Editing a nanobody against the hydrolase DR_0006

The target was the UPF0173 metal-dependent hydrolase DR_0006 from Deinococcus radiodurans.

Target sequence: MLKIRSLGHSTFFLDDGTHRLLIEPFLEGNPRCPVTLGEVQSWQPSAVLISHAHGDHWGNALDFGRAGVPIIATAEIAGYAGAHGANNAVGMNIGGTYRAEWGSVSLTPAWHSSSFPDGTYGGMPTGLVIEFGGQRLYFAGDTALFSDMRLIGDRELDLAFLPIGDHYTMGPEEAGRTLDLLRPRVAIPMHYATFPALTGDPAVFRTEGERRGVEVRVLDPGETTEL

Starting nanobody, numbered sequentially along the chain: QVQLQESGGGLVQPGGSLRLSCAASGFTSDDYVDSWVRQAPGEGREWVSSILSDGSAKYYADSVKGRFTIARDNVKNTLYLLMDSLKSDDTAVYYCARADKDARFGQELYWGQGTQVTVSS

In silico complex, binder last:
Amino acid sequence: MLKIRSLGHSTFFLDDGTHRLLIEPFLEGNPRCPVTLGEVQSWQPSAVLISHAHGDHWGNALDFGRAGVPIIATAEIAGYAGAHGANNAVGMNIGGTYRAEWGSVSLTPAWHSSSFPDGTYGGMPTGLVIEFGGQRLYFAGDTALFSDMRLIGDRELDLAFLPIGDHYTMGPEEAGRTLDLLRPRVAIPMHYATFPALTGDPAVFRTEGERRGVEVRVLDPGETTEL
Amino acid sequence: QVQLQESGGGLVQPGGSLRLSCAASGFTSDDYVDSWVRQAPGEGREWVSSILSDGSAKYYADSVKGRFTIARDNVKNTLYLLMDSLKSDDTAVYYCARADKDARFGQELYWGQGTQVTVSS
């Protein structure tokens, strides 16, 4: 059984009963995050996964990495993490797979940009295909709709996390069109309502999923769902 | 160059009211979120409330809903927290924070120095 908890924006905490994954630890400064950094540290994540270097995704990654939690991301992000005291970082790149005792993560393309808050180059932005808790998950990161999502969908996804905020990413209608390519069993919208420009409405995305026979689960911050 | 400066803290009796202010200067972006975060002695930081820079949404922690109101004066570039029905467990240093969204870099997080609120019970 896989538990999935929204911590607001694009931040998720996954728990398979033995291991825990923290995706995109935007905790402090995230107006939608219902928990403190200290609380999440006390949950002892097994790994931190980062799609790209923007501050609303990278977030508090160093607070975990400096404590020895592996940060798994592109080579550029892992290098940055290592230069800042996160000595267990795992650098990968698009198309590669990292395997661990809890499962695996593969990096996919994403159509976006990736720089750290200090302006340092963060490599190409990525999506993540995660094998965890007996489930295959796609975490899109920040992206537009793109045709190669069909190849990602060919991997047979149990769940897709999709940005719907518009302006900086695809909006909810375009995210609905990704479901034709990705064909997940379940979809969770993310990356909306956190900043004024992120006007995408999860109700619109729910309608798009219903039209396609895809179950949409809109999680309020702090809410858990199970697969 | 950029600065957040809190004021308005003080000593108040239970059931009382305070208004906190946070003056922002040196910022050039209009795509941001402002927050109040508090920290009681010996504890971690607890998020209290947030407001989007255009006023389109306001968010509150469950512990303060119905008692606290967040607001902005965009002409003065000042964030407020109106605190009513104060309880002893509202005693903390209150910080304002700005998450300043920049499409190039994603976001930058800035903090003020804090203002003490003490509810004596």
């Amino acid at each position: 059984m896989l538990k999935i908890r929204s911590l607001g924006h694009s931040t998720f905490f996954l728990d398979d009963g033995t291991h825990r994954l923290l995706i995109e630890p935007f905790l402090e400064g995230n107006p939608r995050c219902p928990v403190t950094l200290g609380e999440v540290q006390s949950w002892q994540p097994s790994a931190v996964l980062i799609s790209h270097a923007h501050g609303d995704h990278w977030g508090n990654a160093l607070d975990f990495g400096r404590a020895g939690v592996p940060i798994i991301a592109t080579a550029e992000i892992a290098g940055y993490a290592g230069a800042h005291g996160a000595n267990n970082a795992v650098g990968m790149n698009i198309g590669g797979t990292y395997r661990a005792e809890w499962g695996s993560v593969s990096l996919t393309p994403a159509w976006h940009s990736s720089s750290f808050p200090d302006g340092t180059y963060g490599g190409m932005p990525t999506g993540l295909v995660i094998e965890f808790g007996g489930q295959r998950l796609y975490f899109a990161g920040d992206t537009a709709l793109f045709s190669d999502m069909r190849l990602i969908g060919d991997r047979e996804l149990d769940l897709a996390f999709l940005p719907i905020g518009d302006h900086y990413t695809m909006g909810p209608e375009e995210a609905g069109r990704t479901l034709d390519l990705l064909r997940p069993r379940v979809a969770i919208p993310m990356h909306y309502a956190t900043f004024p420009a992120l006007t995408g409405d999860p109700a619109v995305f729910r309608t798009e999923g219903e039209r396609r026979g895809v179950e949409v689960r809109v999680l309020d911050p702090g809410e858990t769902t199970e697969l | 160059q950029v600065q957040l400066q809190e004021s308005g803290g003080g000593l108040v009796q239970p059931g009382g009211s305070l208004r906190l202010s946070c003056a922002a200067s040196g910022f050039t972006s209009d795509d941001y979120v402002d927050s109040w975060v508090r920290q009681a002695p010996g504890e971690g930081r607890e998020w209290v409330s947030s407001i989007l820079s255009d006023g389109s949404a306001k968010y509150y922690a469950d512990s303060v809903k119905g008692r606290f109101t967040i607001a902005r004066d965009n002409v003065k570039n000042t964030l407020y927290l109106l605190m009513d029905s104060l309880k002893s467990d509202d005693t903390a240093v209150y910080y304002c924070a700005r998450a300043d969204k920049d499409a190039r870099f994603g976001q930058e997080l800035y903090w003020g120095q804090g203002t003490q609120v003490t509810v004596s019970s």

All structures and binding effects described here were computed, and would need experiments to confirm them.

1. The first mutant, F105Y with Q107P, was predicted to strengthen binding. In CDR3, Tyr105 lay against target Ser115, Pro117 and Gly119, just as the phenylalanine had. Pro107 kept the glutamine's contacts with target Gly55 and Asp56 and traded Phe26 for Phe195. Proline may have stiffened the loop while offering that ring a compact nonpolar partner, though the edits were not separated here. Both entered the baseline, the best design so far.

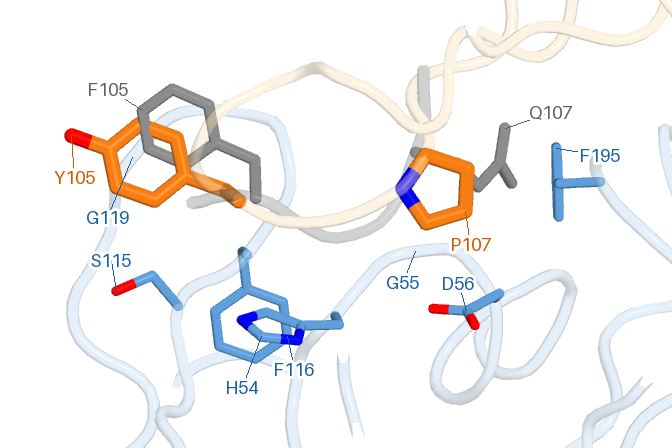
F105Y and Q107P near target Gly55, Asp56, Ser115 and Phe195, with old side chains in gray, new ones in orange and target residues in blue. Dashes in these pictures mark polar contacts in a single prediction; some don't hold up in repeat predictions, and the text doesn't count them.

2. Y105M with G106L gave a large predicted loss. Binder Tyr105 had covered the target's Ser115, Pro117 and Gly119, while binder Gly106 had grazed target His54 and Gly55. The mutant could not be placed reliably, so it is only an inference that losing the ring or crowding the glycine position upset the loop.

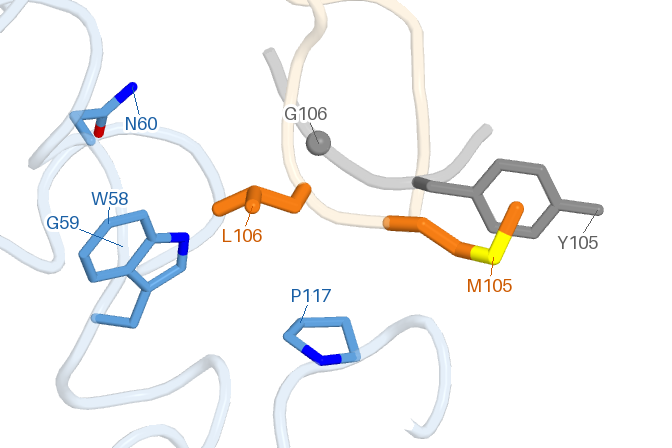
Y105M and G106L, with the old binder superimposed on the new pose near target Trp58, Asn60 and Pro117.

3. K101M with L109N made a better predicted binder, and both CDR3 edits were carried forward. Met101 gave up the lysine's salt bridge to target Asp56 but stayed against Tyr168 and Phe195. Asn109 only brushed target Glu28 and Gly29, where the leucine had rested. An uncharged, flexible chain plausibly suited the two aromatic rings, and a polar amide the acidic neighborhood, but either edit could have supplied the gain.

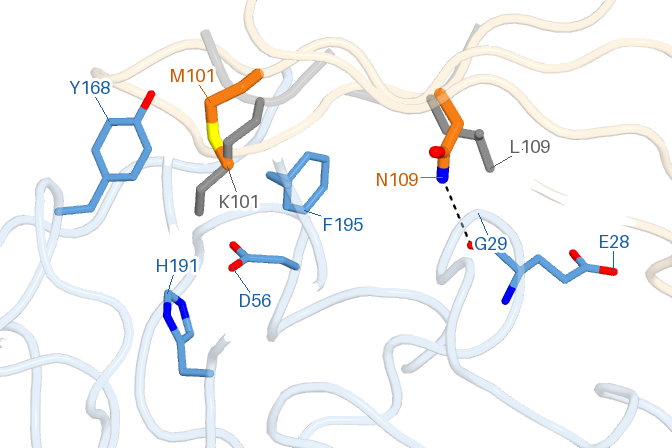
K101M and L109N with target Glu28, Gly29, Asp56, Tyr168 and Phe195.

4. The mutant carrying M101Y and P107I underperformed badly in silico. Tyr101 still met target Tyr168 and Phe195, and Ile107 added target Phe26 to the proline's partners. Elsewhere, binder Asp31 settled against target Ala197, while binder Tyr105 left target Pro117. These small shifts hardly explained so large a loss, though the bulkier pair may have strained CDR3.

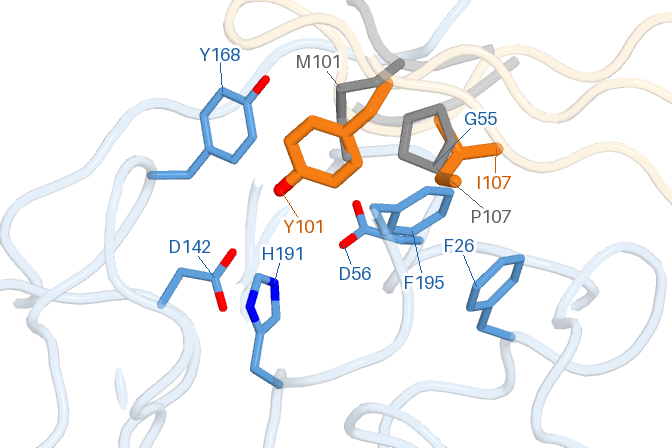
M101Y and P107I among target Phe26, Asp56, Tyr168 and Phe195.

5. M101K with P107F was predicted to weaken binding. The lysine recovered its salt bridge to target Asp56, and Phe107 reached target Phe26. However, hydrogen bonds disappeared from binder Tyr59 to target Ala193, and from the backbones of binder Arg104 and Tyr105 to target His54 and Gly55. The new contacts seemed to come at the expense of the surrounding fit.

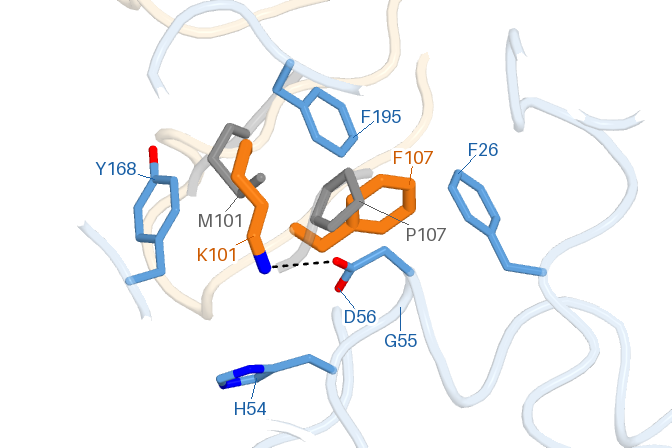
M101K and P107F with target Phe26, His54, Gly55, Asp56 and Phe195.

6. Combining A103V and Y105F produced a poorer predicted binder. Ala103 had lightly touched target His54 and Tyr168, whereas valine found no lasting partner. Phe105 kept the backbone hydrogen bond to target Gly55 but lost Pro117. Binder Trp47 and Ser50 gained hydrogen bonds to target Pro31, while binder Arg104 lost its bond to target His54, suggesting that CDR3 sat less well.

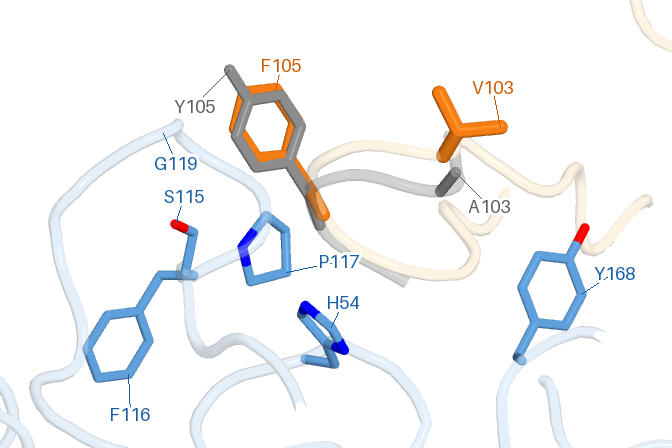
A103V and Y105F beside target His54, Ser115, Pro117 and Tyr168.

7. With S53M and R104N, the nanobody was predicted to bind far worse. Position 53 in CDR2 still only skimmed target Pro196, and position 104 kept its backbone hydrogen bond to target His54. Binder Asp54 and Tyr105 came away from target Pro196 and Pro117, respectively, although framework Arg45 gained a salt bridge to target Glu28. Contacts at the edited sites did not account for the result.

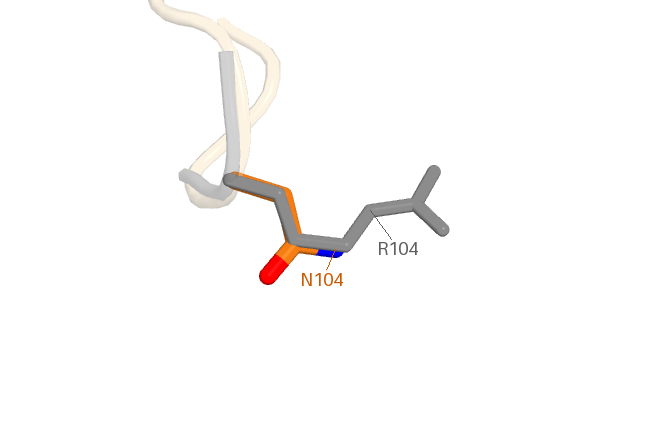
R104N, with no target residue near enough to be drawn.

8. L52W with D54Y was predicted to weaken binding severely. In the baseline's CDR2, Leu52 rested on target Phe195 and Pro196, and binder Asp54 on that same proline. No dependable pose emerged for the mutant. Two large aromatics may have been more than this patch could accommodate.

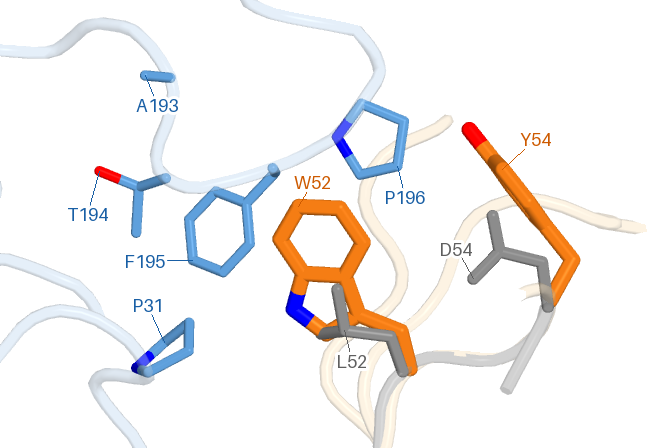
L52W and D54Y, with the old binder overlaid on the new pose near target Pro31, Phe195 and Pro196.

9. A large predicted loss followed Y32W with Y59L. Binder Tyr32 in CDR1 had been marginal to target Phe195 and Pro196, but Tyr59 in CDR2 had lain against target Arg32 and hydrogen-bonded to the Ala193 backbone. A leucine side chain cannot make that bond, a plausible cost, although the mutant's placement was too uncertain to show what happened.

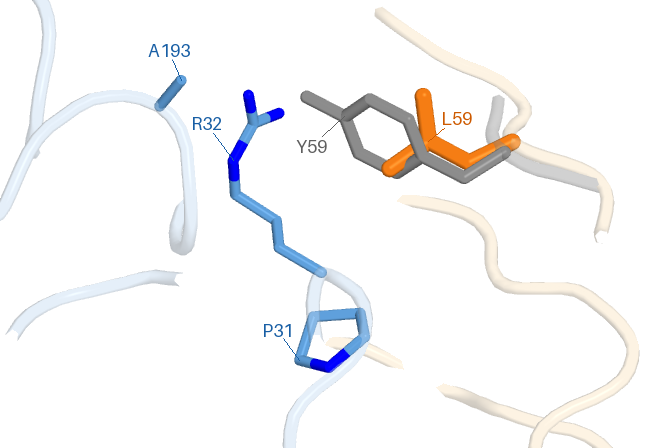
Y59L beside target Pro31, Arg32 and Ala193.

10. Y32V alone brought a slight predicted gain and joined the baseline. Valine stayed at the fringe of target Pro196 and dropped the tyrosine's faint contact with Phe195. Binder Asp31 now leaned on target Ala197, and framework Trp47 hydrogen-bonded to the backbone of target Pro31. The smaller residue may have helped indirectly, by letting other parts of the binder settle.

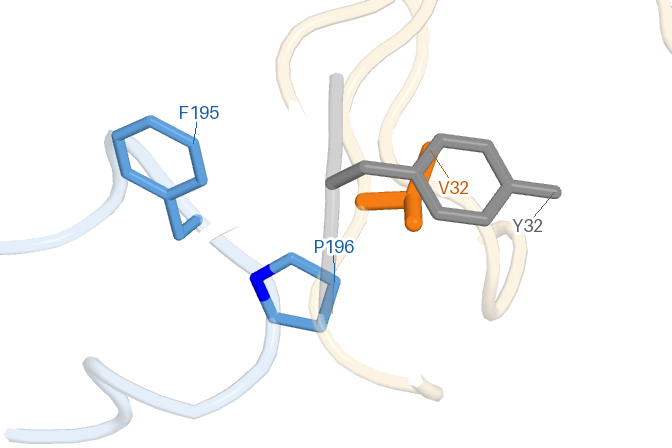
Y32V next to target Phe195 and Pro196.

11. D31M with S50Y yielded a much poorer predicted binder, which had no trustworthy pose. Binder Asp31 had hydrogen-bonded to target Tyr168 and the Ala197 backbone, and binder Ser50 had sat against target Pro31. Methionine would forfeit those polar interactions, and tyrosine might crowd the proline. Either could have been responsible.

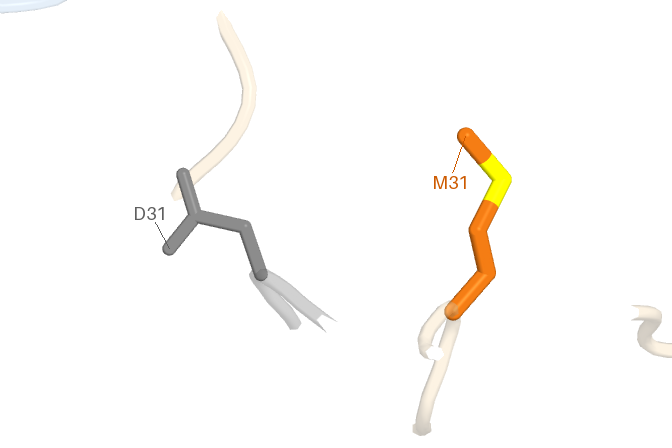
D31M, with the old binder laid over the new pose and no target residue within drawing range.

12. On its own, M101W underperformed the baseline in silico. Tryptophan kept target Phe195 and reached Phe26, Asp56 and Thr194, but gave up the methionine's contact with Tyr168. Binder Asp31 also lost its hydrogen bond to that tyrosine, and binder Ala99 left target Phe195. The rigid indole touched more of the target, apparently by disturbing interactions that mattered more.

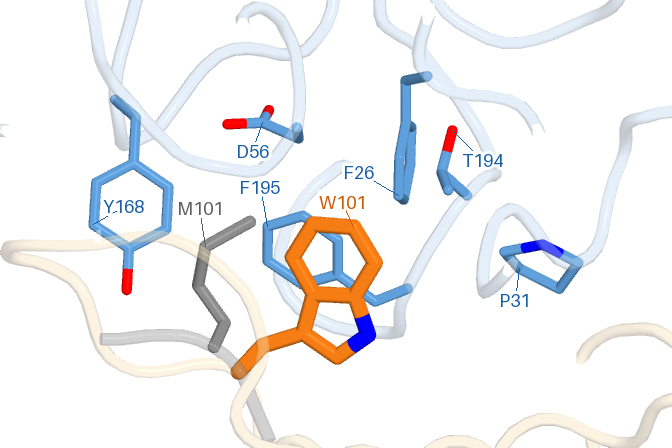
M101W among target Phe26, Asp56, Tyr168, Thr194 and Phe195.

13. The pair D30L and L52W was predicted to bind worse. Binder position 30 remained peripheral to target Pro196, while Trp52 added target Ala193 to the leucine's Phe195 and Pro196. Meanwhile binder Ser50, Asp54 and Tyr105 lost touch with target Pro31, Pro196 and Pro117, respectively. The larger ring may have propped the surfaces apart, though its effect was not isolated.

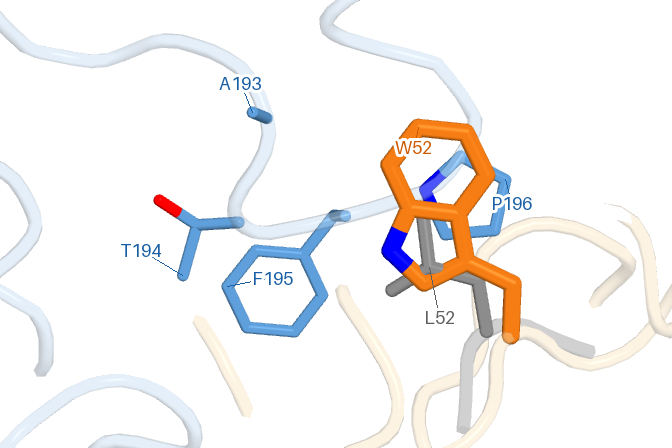
L52W with target Ala193, Thr194, Phe195 and Pro196.

14. A103G with Y105F resulted in a large predicted loss. Phe105 preserved the tyrosine's contacts, but glycine lost the contact that Ala103 made with target Tyr168 in this baseline. Binder Asp31, Asp54 and Ala99 also lost their packing along target Phe195 to Ala197. Removing the methyl group may have both emptied a small space and loosened the loop.

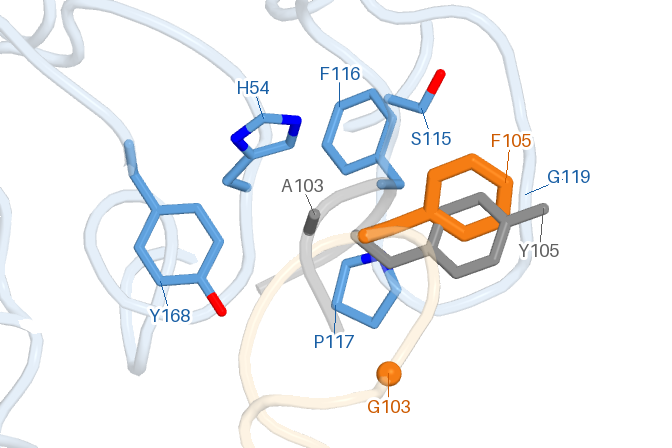
A103G and Y105F near target His54, Ser115, Pro117 and Tyr168.

15. By itself, D54Y was predicted to weaken binding sharply. The aspartate had rested on target Pro196, and with tyrosine there the binder found no convincing placement. This edit could thus have sufficed for the loss in mutant 8, although whether added bulk or lost charge mattered remained unclear.

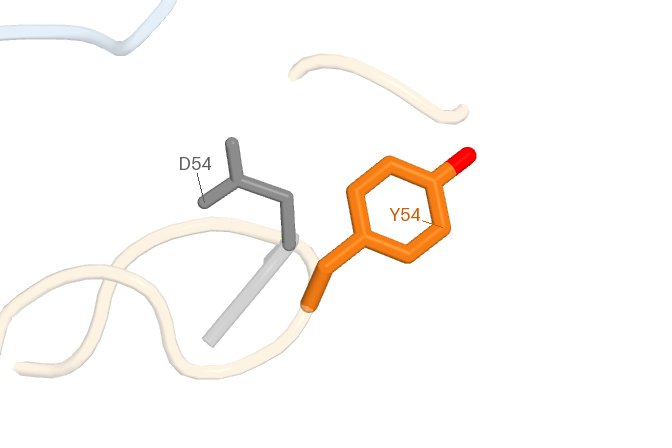
D54Y, with the old binder superimposed on the new pose and no target residue close enough to show.

16. The single edit P107I made a far poorer predicted binder. Isoleucine touched target Phe26, Gly55, Asp56 and Phe195, as proline did in this baseline. Yet binder Ala103 left target Tyr168, and binder Arg104 lost its backbone hydrogen bond to target His54. Proline's value probably lay in shaping the loop, which also fitted the losses in mutants 4 and 5.

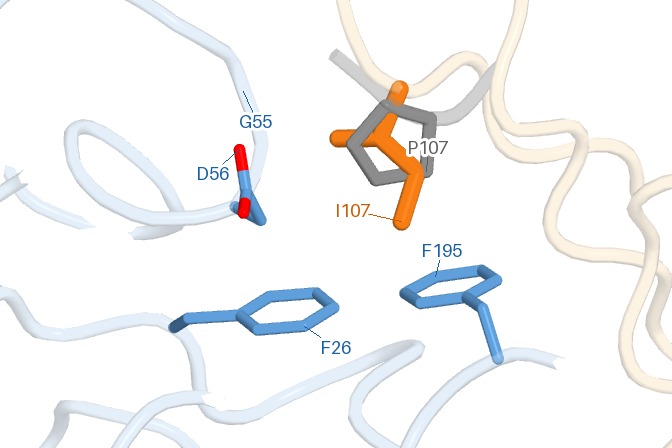
P107I with target Phe26, Gly55, Asp56 and Phe195.

17. Y105F alone left predicted binding essentially unchanged, and the baseline kept tyrosine. Phenylalanine retained the backbone hydrogen bond to target Gly55 and covered the same patch, adding target Phe116. The hydroxyl therefore seemed dispensable. That pointed to A103G as the liability in mutant 14 and, less directly because the baselines differed, to A103V in mutant 6.

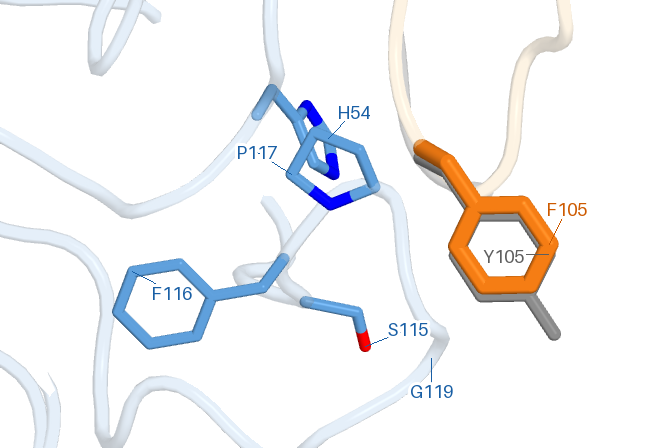
Y105F beside target Ser115, Phe116, Pro117 and Gly119.

18. S53L was roughly neutral in silico and was not adopted. Like serine, leucine made only glancing contact with target Pro196, so its extra nonpolar surface had little to do. This tolerance cast suspicion on R104N in mutant 7, although leucine is an imperfect stand-in for methionine.

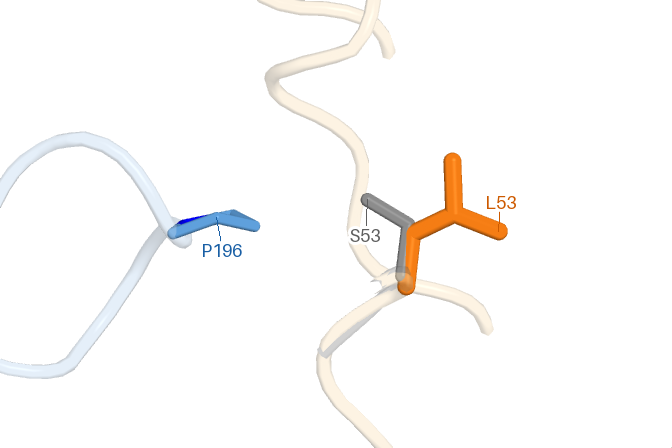
S53L next to target Pro196.

The best design overall was mutant 10, which carried Y32V, K101M, F105Y, Q107P and L109N. It was predicted to bind far better than the starting nanobody, and its interface was modelled with moderate confidence.

Final sequence: QVQLQESGGGLVQPGGSLRLSCAASGFTSDDVVDSWVRQAPGEGREWVSSILSDGSAKYYADSVKGRFTIARDNVKNTLYLLMDSLKSDDTAVYYCARADMDARYGPENYWGQGTQVTVSS

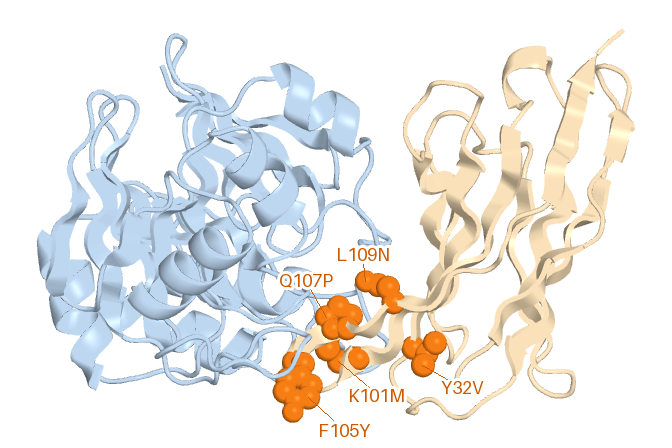
The final complex, with the target in pale blue, the binder in pale orange and side chains that differ from the start as orange spheres.

The predictions favored a binder that surrounded target Tyr168, Phe195 and Pro196 with modestly sized nonpolar side chains, here Val33, Leu52, Ala99, Met101 and Ala103. In CDR3 they favored proline at 107 and an aromatic ring, tyrosine or phenylalanine, at 105, with backbone hydrogen bonds to target His54 and Gly55. A salt bridge to target Asp56 appeared unnecessary. The preferred designs also kept binder Asp54 against target Pro196, binder Trp47 and Ser50 against target Pro31, and the hydrogen bonds of binder Asp31 and Tyr59, although of these only Asp54 was edited alone.

The main thing to avoid was extra bulk where the fit was already close, such as tyrosine at binder position 54 or tryptophan at 101, and possibly large rings at 50 and 52. The predictions also disfavored replacing Pro107 and, by inference, Ala103. Preserving the shape of CDR3 seemed to count for more than reaching additional target residues.